# Side-chain recognition between an antibody Fv and an AsnC/Lrp domain

The target is the transcription regulator AsnC/Lrp ligand binding domain-containing protein.

Target sequence: MAANAYVLVNIEPAMTREVVDRLNSISGAAVREVLGPYDAVVELEAGTVEDITEIMRHRIRPINGVTNTVTCLWFTNSV

Starting Fv, with each chain numbered sequentially: VH: QVQLQQPGAEVVKPGASVRLSCKASGYTFTRYFINWVKQRPGQGLEWIGNIYAGDGKTNHNEKFKSKATLTADTSSSTAYMQLSSLTSDDSAVYYCARNTYWQPYFDYWGQGTTLTVSS VL: DVQMTQSPASLSVSVGETVTITCRASENLYGVLAWYQQKQGKSPQLLVYAASELAAGVPSRFSGSGSGTQYSLKINSLQSEDFGSYYCQHEYKNRWTFGSGTKLEIK

This is the structural model for those sequences.
Amino acid sequence: MAANAYVLVNIEPAMTREVVDRLNSISGAAVREVLGPYDAVVELEAGTVEDITEIMRHRIRPINGVTNTVTCLWFTNSV
Amino acid sequence: QVQLQQPGAEVVKPGASVRLSCKASGYTFTRYFINWVKQRPGQGLEWIGNIYAGDGKTNHNEKFKSKATLTADTSSSTAYMQLSSLTSDDSAVYYCARNTYWQPYFDYWGQGTTLTVSS
Amino acid sequence: DVQMTQSPASLSVSVGETVTITCRASENLYGVLAWYQQKQGKSPQLLVYAASELAAGVPSRFSGSGSGTQYSLKINSLQSEDFGSYYCQHEYKNRWTFGSGTKLEIK
Repeated sequence: MAANAYVLVNIEPAMTREVVDRLNSISGAAVREVLGPYDAVVELEAGTVEDITEIMRHRIRPINGVTNTVTCLWFTNSV
Repeated sequence: QVQLQQPGAEVVKPGASVRLSCKASGYTFTRYFINWVKQRPGQGLEWIGNIYAGDGKTNHNEKFKSKATLTADTSSSTAYMQLSSLTSDDSAVYYCARNTYWQPYFDYWGQGTTLTVSS
Repeated sequence: DVQMTQSPASLSVSVGETVTITCRASENLYGVLAWYQQKQGKSPQLLVYAASELAAGVPSRFSGSGSGTQYSLKINSLQSEDFGSYYCQHEYKNRWTFGSGTKLEIK
């Protein structure tokens, strides 16, 4: 396994269910609604860091109702 | 230019196994899934499963999980599908096709291998 | 498992006519739908992705539309090279499903 991220997502208030459903449909994604400064956290797994970037551009950010994202790449202590 | 090359035909006997190949060129093989698709004569398309060439992880249509074994050889940029315990129901054209982690579609396909299972 | 039924299953039309093919799904596809063209004796080729985006090199007489459980492929001013079979496709968590197919024949 090569690349992992947590993606913190803010969602237009009236669109939470639709956006969460769309995020959950993405291969390699697991989504939880959360309380706090963000509305959802997406755990994302892909082959490379570049794949994470492309998922953000093509699958996540284009979703109507996604207002902001922060991508937090994470690594195990040895790669 | 992206190419997925498959042998045109294979003829095998019932009960045997066969290994179909899909040789990739013109792109970084280890960054793509290779998907396998079955099409019986005059019938539609049926997804069998895929493999991520970068790590060898596979996913299967449950219907084919015991029938098809998927592997990839990164040194030759070749994906393989082994079909076991062949019957006449396995006679079909088998395509390989690629996608990336972010593409929910197949942008390039092989030409297909026609498998004939006959005594 | 998502089931997708295309209609019509087959259609006879003349060059120059406009054709609409539909794909109905058993559950919401969220716009994750592709269309493929398969000419006789050849492999499928991508026409449309994301329900409405034309793949590179695809003529503008093709258009995709739809949402939810119903999607359509429209072919305006049908050309002789457009005859063949058409398939819709959906992906959900790296599991792939094809529609039942539509065969487009020359009248």

All structures and binding effects described here are predicted by a model, and none comes from experiment.

## The light CDR3 loop and its heavy-chain partners

The first variant changes light glutamate 91 to leucine and light tyrosine 92 to proline, and computed binding goes down. Leucine cannot keep the glutamate's salt bridge to target Arg59, and proline gives up the tyrosine's contact with target Ser25. Next door, light Lys93 loses its hydrogen bonds to the backbone of target Asn24 and Ser25, perhaps because proline reshapes the loop. The heavy chain gains a bond to target Asp51 but leaves Thr48.

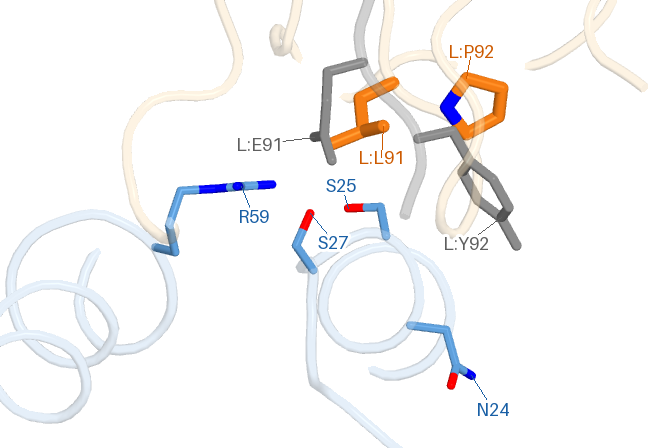
Light glutamate 91 to leucine and tyrosine 92 to proline, with old side chains gray, new ones orange, and target Asn24, Ser25, Ser27 and Arg59 blue. In every panel, a dashed line is a polar contact in that particular model; the text follows the consensus of the predictions, so the two can differ.

Mutating heavy tyrosine 101 to serine and light asparagine 94 to leucine brings a large predicted loss. In the parent, the tyrosine lies against target Ala46, Gly47 and Asp51, and the asparagine against target Ser27. Serine is probably too small to replace the ring, but the model cannot place this variant reliably, and either mutation could be responsible.

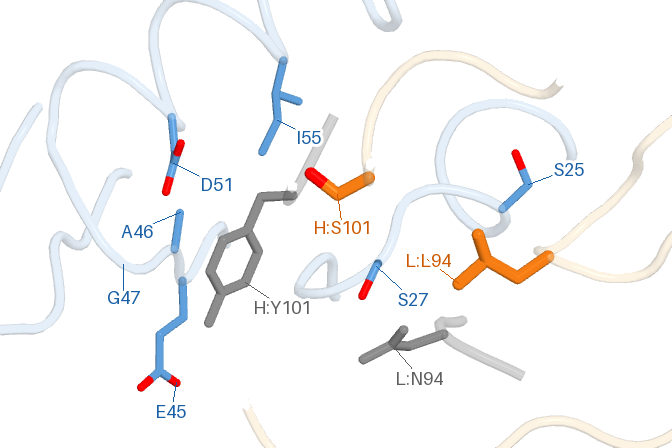
Heavy tyrosine 101 to serine and light asparagine 94 to leucine, with target Ser27, Ala46, Gly47 and Asp51.

With heavy aspartate 55 to glutamate and light asparagine 94 to tyrosine, the Fv is expected to be a stronger binder. The aspartate has no lasting contact, whereas glutamate, one methylene longer, hydrogen-bonds to the backbone of target Met1 and Ala2. Light Tyr94 stays against target Ser27, which now bonds to light Glu91 and to the backbones of light Lys93 and Tyr94. Target Arg59 trades its salt bridge for a bond to the backbone of heavy Trp102. Both mutations enter the parent, their separate contributions unresolved.

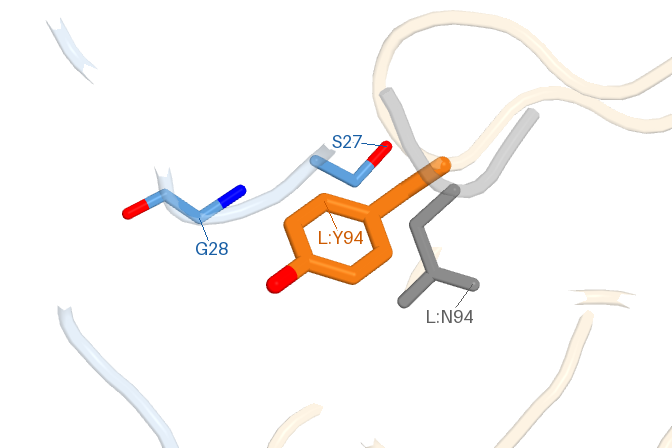
Light asparagine 94 to tyrosine, beside target Ser27 and Gly28.

Changing heavy tyrosine 52 to phenylalanine and light tyrosine 94 to histidine sends computed binding sharply down. The parent's rings rest on target Gly47 and Ser27, respectively. The missing hydroxyl or the smaller ring may matter, but there is no dependable complex to inspect.

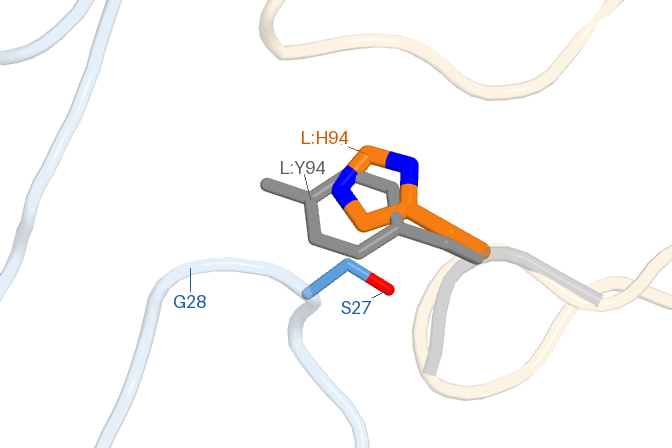
Light tyrosine 94 to histidine, overlaid on the parent's pose with target Ser27 and Gly28.

Light lysine 93 to serine, made alone, is a predicted loss. The backbone bond to target Ser27 survives, while the side-chain bond to the backbone of target Asn24 disappears. Serine presumably lacks the reach.

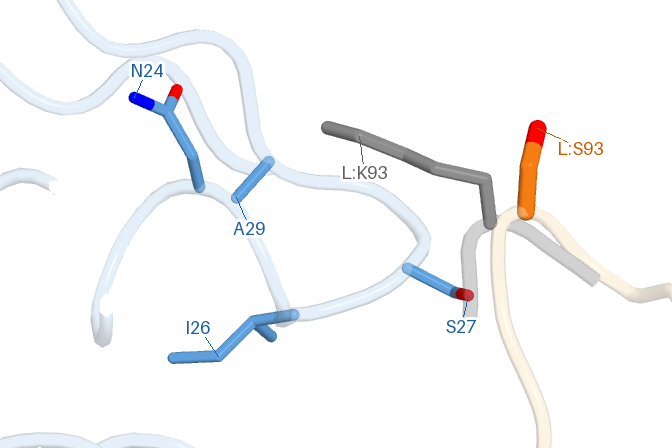
Light lysine 93 to serine, with target Asn24, Ile26, Ser27 and Ala29.

A variant combining heavy tyrosine 52 to phenylalanine with light glutamate 91 to tryptophan is much less likely to bind, by the model. Its placement is uncertain, but a bulky indole could crowd the spot where glutamate bonds to target Ser27. The altered ring over target Gly47 is also a possible cause.

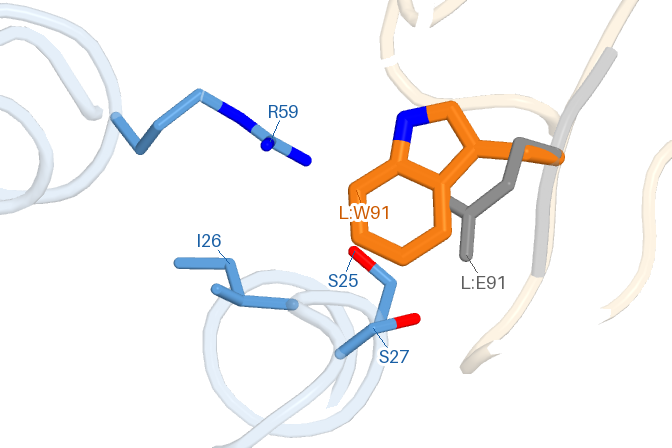
Light glutamate 91 to tryptophan, overlaid on the parent's pose with target Ser25, Ser27 and Arg59.

Light tyrosine 92 to aspartate lowers computed binding steeply. Tyrosine leans on target Ser25, while aspartate only grazes Ser25 and Ser27. Lost packing and the cost of partly desolvating a carboxylate are plausible reasons.

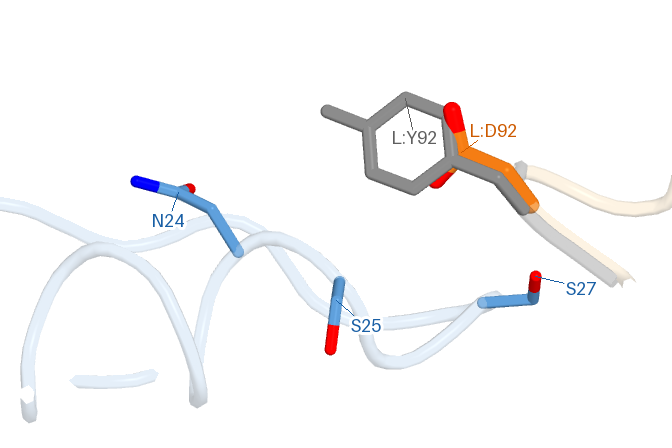
Light tyrosine 92 to aspartate, near target Asn24, Ser25 and Ser27.

## The heavy CDR3 loop

Heavy tyrosine 101 to leucine, together with heavy tryptophan 102 to phenylalanine, gives a large predicted loss. Beside the tyrosine's patch, the parent's tryptophan covers Glu54, Ile55 and His58 on a target helix. No convincing complex emerges, possibly because the smaller side chains leave both surfaces poorly covered.

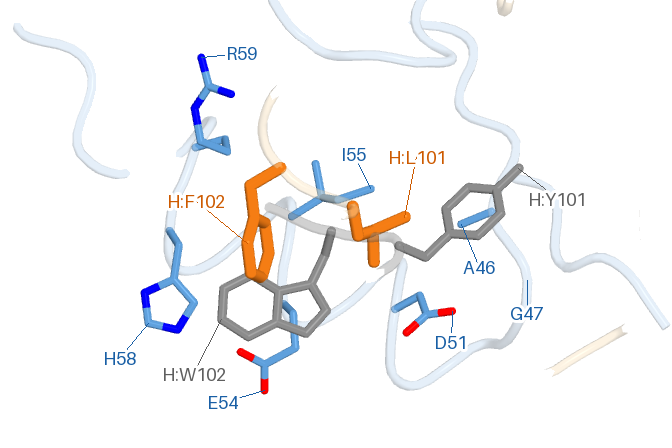
Heavy tyrosine 101 to leucine and tryptophan 102 to phenylalanine, with target Gly47, Asp51, Glu54, Ile55 and His58.

After mutation of heavy glutamine 103 to glycine, the Fv is expected to be a far weaker binder, with no well-defined position on the target. The glutamine merely brushes target Arg59, so contacts do not explain the loss. Glycine may loosen the loop that presents the neighboring rings.

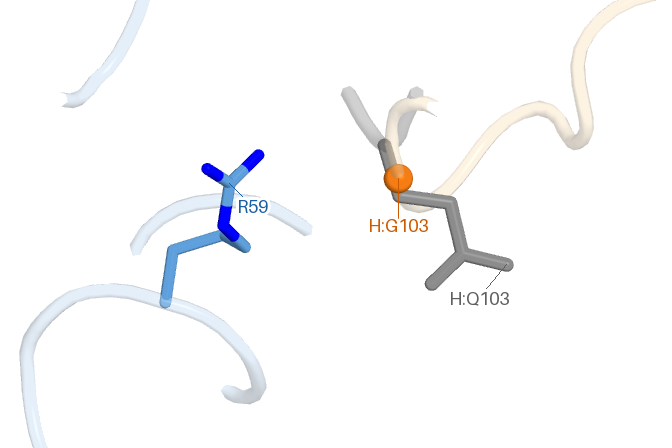
Heavy glutamine 103 to glycine, overlaid on the parent's pose with target Arg59.

Pairing heavy tyrosine 101 to phenylalanine with light tyrosine 30 to lysine makes computed binding fall sharply. Phenylalanine keeps a ring for the patch around target Gly47 but lacks the hydroxyl. Lysine replaces a ring lying on target Asp21 and Arg22 with a positive charge that the arginine might repel. The modelled complex is too uncertain to favor either explanation.

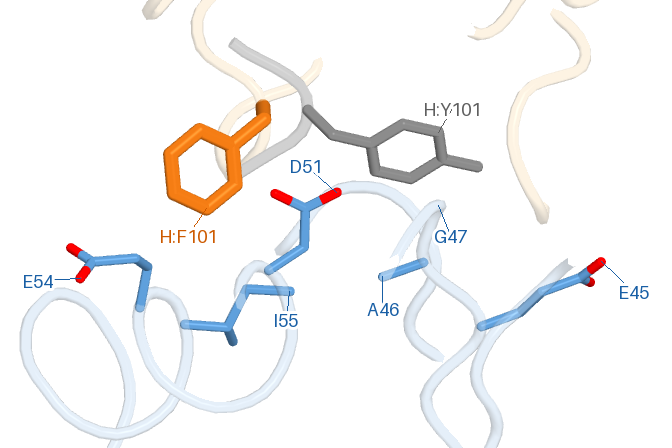
Heavy tyrosine 101 to phenylalanine, with target Ala46, Gly47 and Asp51.

Heavy arginine 31 to threonine with heavy tyrosine 101 to valine leaves the Fv much less likely to bind, by the model. In the parent, the arginine hydrogen-bonds to target Thr48 and forms a salt bridge with target Asp51, which the tyrosine also touches. The short, branched replacements may not span the gap, although no reliable structure confirms this.

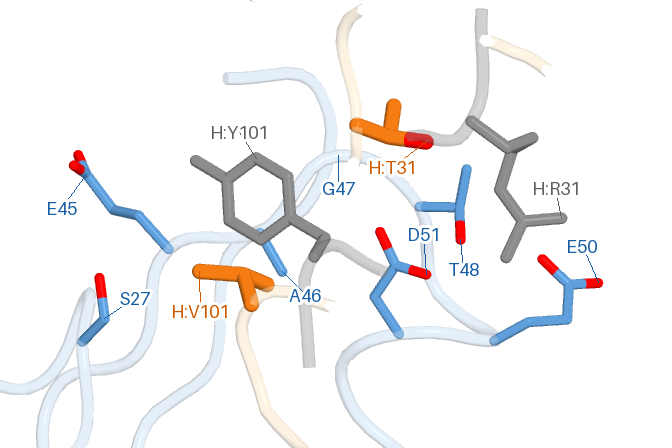
Heavy arginine 31 to threonine and tyrosine 101 to valine, with target Gly47, Thr48, Glu50 and Asp51.

Mutating heavy tyrosine 101 to tryptophan and light tyrosine 92 to arginine brings a predicted gain. The larger indole keeps the contacts with target Ala46, Gly47 and Asp51 and extends to Glu45. Arginine still rests on target Ser25, suggesting that a long side chain can stand in for a ring there. Although heavy Trp102 loses its bond to target Arg59 and light Tyr30 leaves target Asp21, this variant becomes the parent.

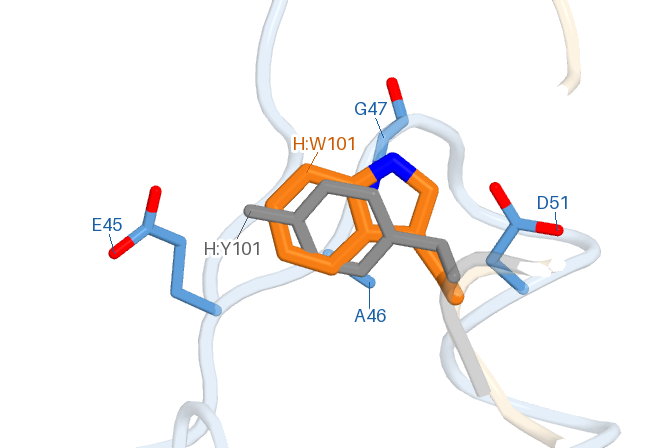
Heavy tyrosine 101 to tryptophan, with target Glu45, Ala46, Gly47 and Asp51.

Reverting heavy tryptophan 101 to tyrosine and light tyrosine 94 to asparagine drives computed binding far down. The smaller residues lose touch with target Glu45 and Gly28, respectively, and light Lys93 no longer bonds to target Ser27. The salt bridge from light Glu91 to target Arg59 returns but apparently cannot compensate.

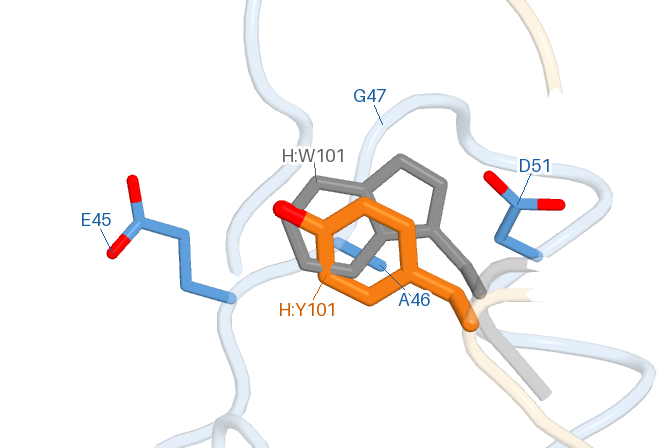
Heavy tryptophan 101 to tyrosine, with target Glu45, Ala46, Gly47 and Asp51.

## The CDR1 loops

With heavy arginine 31 to tyrosine and light tyrosine 30 to histidine, the Fv is expected to be a weaker binder. Heavy Tyr31 gives up the arginine's salt bridges to target Glu50 and Asp51 and hardly reaches Thr48. Light His30 keeps contact with target Arg22 but loses Ser25.

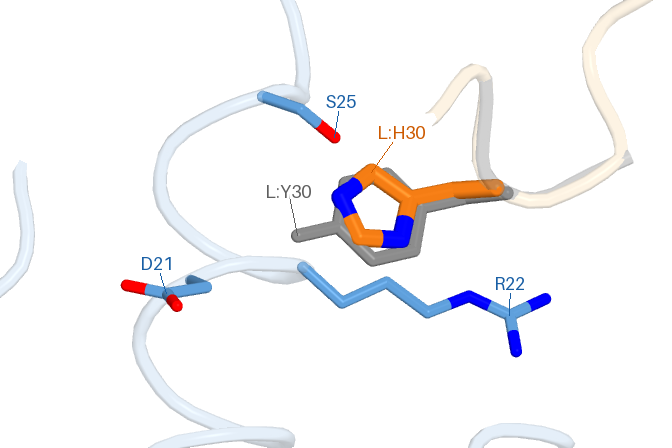
Light tyrosine 30 to histidine, with target Asp21, Arg22 and Ser25.

Heavy arginine 31 to histidine leaves computed binding about the same, and the parent keeps its arginine. The same salt bridges vanish, while heavy Trp102 regains its backbone bond to target Arg59. That bond may compensate, or the bridges may be worth little, as is common where water competes for the charges. This hints that the preceding loss comes from light His30, though neither mutation in that pair is tested alone.

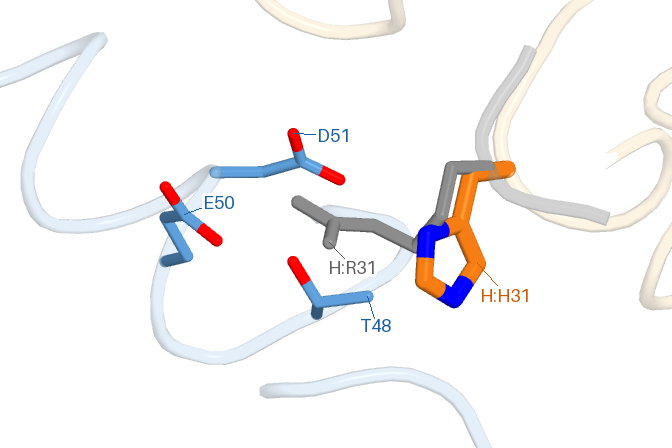
Heavy arginine 31 to histidine, with target Thr48, Glu50 and Asp51.

## The base and tip of heavy CDR3

Heavy phenylalanine 106 to leucine raises computed binding and is carried forward. Neither residue makes sustained contact with the target, so the effect is probably indirect, perhaps through the seating of the loop. Elsewhere, target Glu45 gains a salt bridge with heavy Lys57 and a hydrogen bond with light Tyr94, and heavy Pro104 settles against target Arg59.

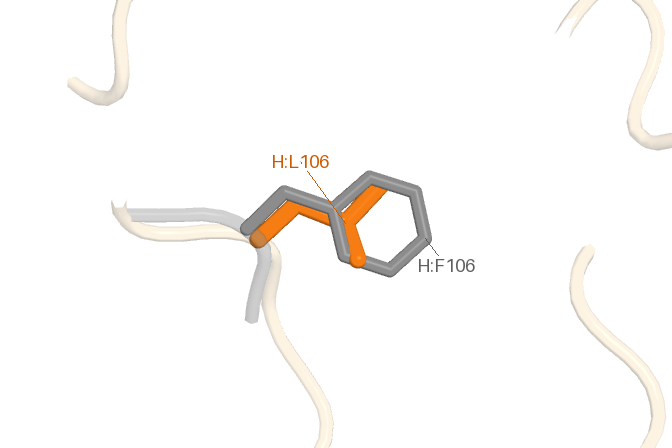
Heavy phenylalanine 106 to leucine, with no target residue near enough to show.

On this parent, heavy tryptophan 101 to tyrosine is a predicted loss. Contacts with target Ala46, Gly47 and Asp51 remain, but the one with Glu45 goes. This single mutation isolates the advantage of tryptophan, probably its broader surface. The loss is smaller than when light Tyr94 is reverted too, suggesting that Tyr94 also contributes, although the two parents differ at heavy position 106.

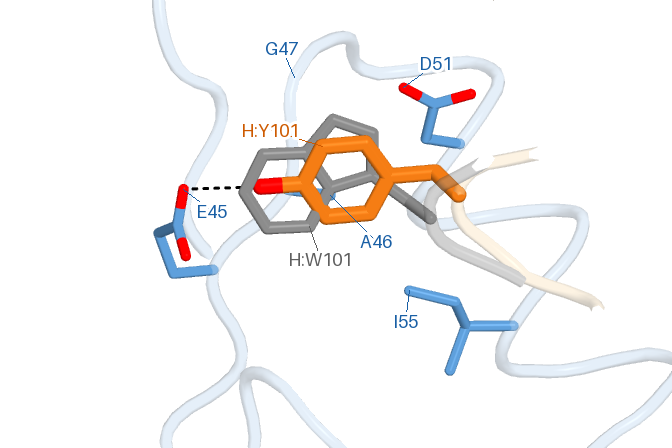
Heavy tryptophan 101 to tyrosine, with target Glu45, Ala46, Gly47, Asp51 and Ile55.

## The whole interface

The best design carries heavy Glu55, Trp101 and Leu106 with light Arg92 and Tyr94. It is expected to be a much stronger binder than the starting Fv, and the model is confident of its interface.

Final sequence: VH: QVQLQQPGAEVVKPGASVRLSCKASGYTFTRYFINWVKQRPGQGLEWIGNIYAGEGKTNHNEKFKSKATLTADTSSSTAYMQLSSLTSDDSAVYYCARNTWWQPYLDYWGQGTTLTVSS VL: DVQMTQSPASLSVSVGETVTITCRASENLYGVLAWYQQKQGKSPQLLVYAASELAAGVPSRFSGSGSGTQYSLKINSLQSEDFGSYYCQHERKYRWTFGSGTKLEIK

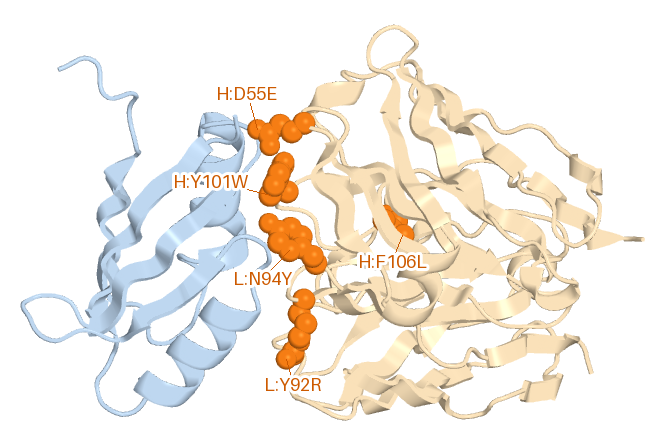
The final complex, with the target pale blue, the binder pale orange and side chains that differ from the start as orange spheres.

The predictions favor large aromatic side chains at the tip of heavy CDR3. Heavy Trp101 covers target Glu45 to Gly47 and Asp51, while heavy Trp102, never mutated alone, lies along the adjacent helix. Behind them, the model prefers glutamine to glycine at heavy 103 and leucine to phenylalanine at heavy 106, despite little or no direct contact.

Along target Ser25 to Gly28, the favored light CDR3 combines hydrogen bonds with packing: a polar Glu91, a long or bulky residue at 92, Lys93 and Tyr94. The best design also has light Tyr30 on target Arg22 and heavy Tyr52 on target Gly47, with heavy Glu55 reaching the target's amino terminus. Evidence for these three, and for light 91 and 94, comes only from paired mutations. The salt bridges of heavy Arg31 appear dispensable.

The clearest changes to avoid, by the model, are aspartate at light 92, serine at light 93 and glycine at heavy 103. Shrinking heavy 101 is also disfavored, since every variant that does so loses computed binding.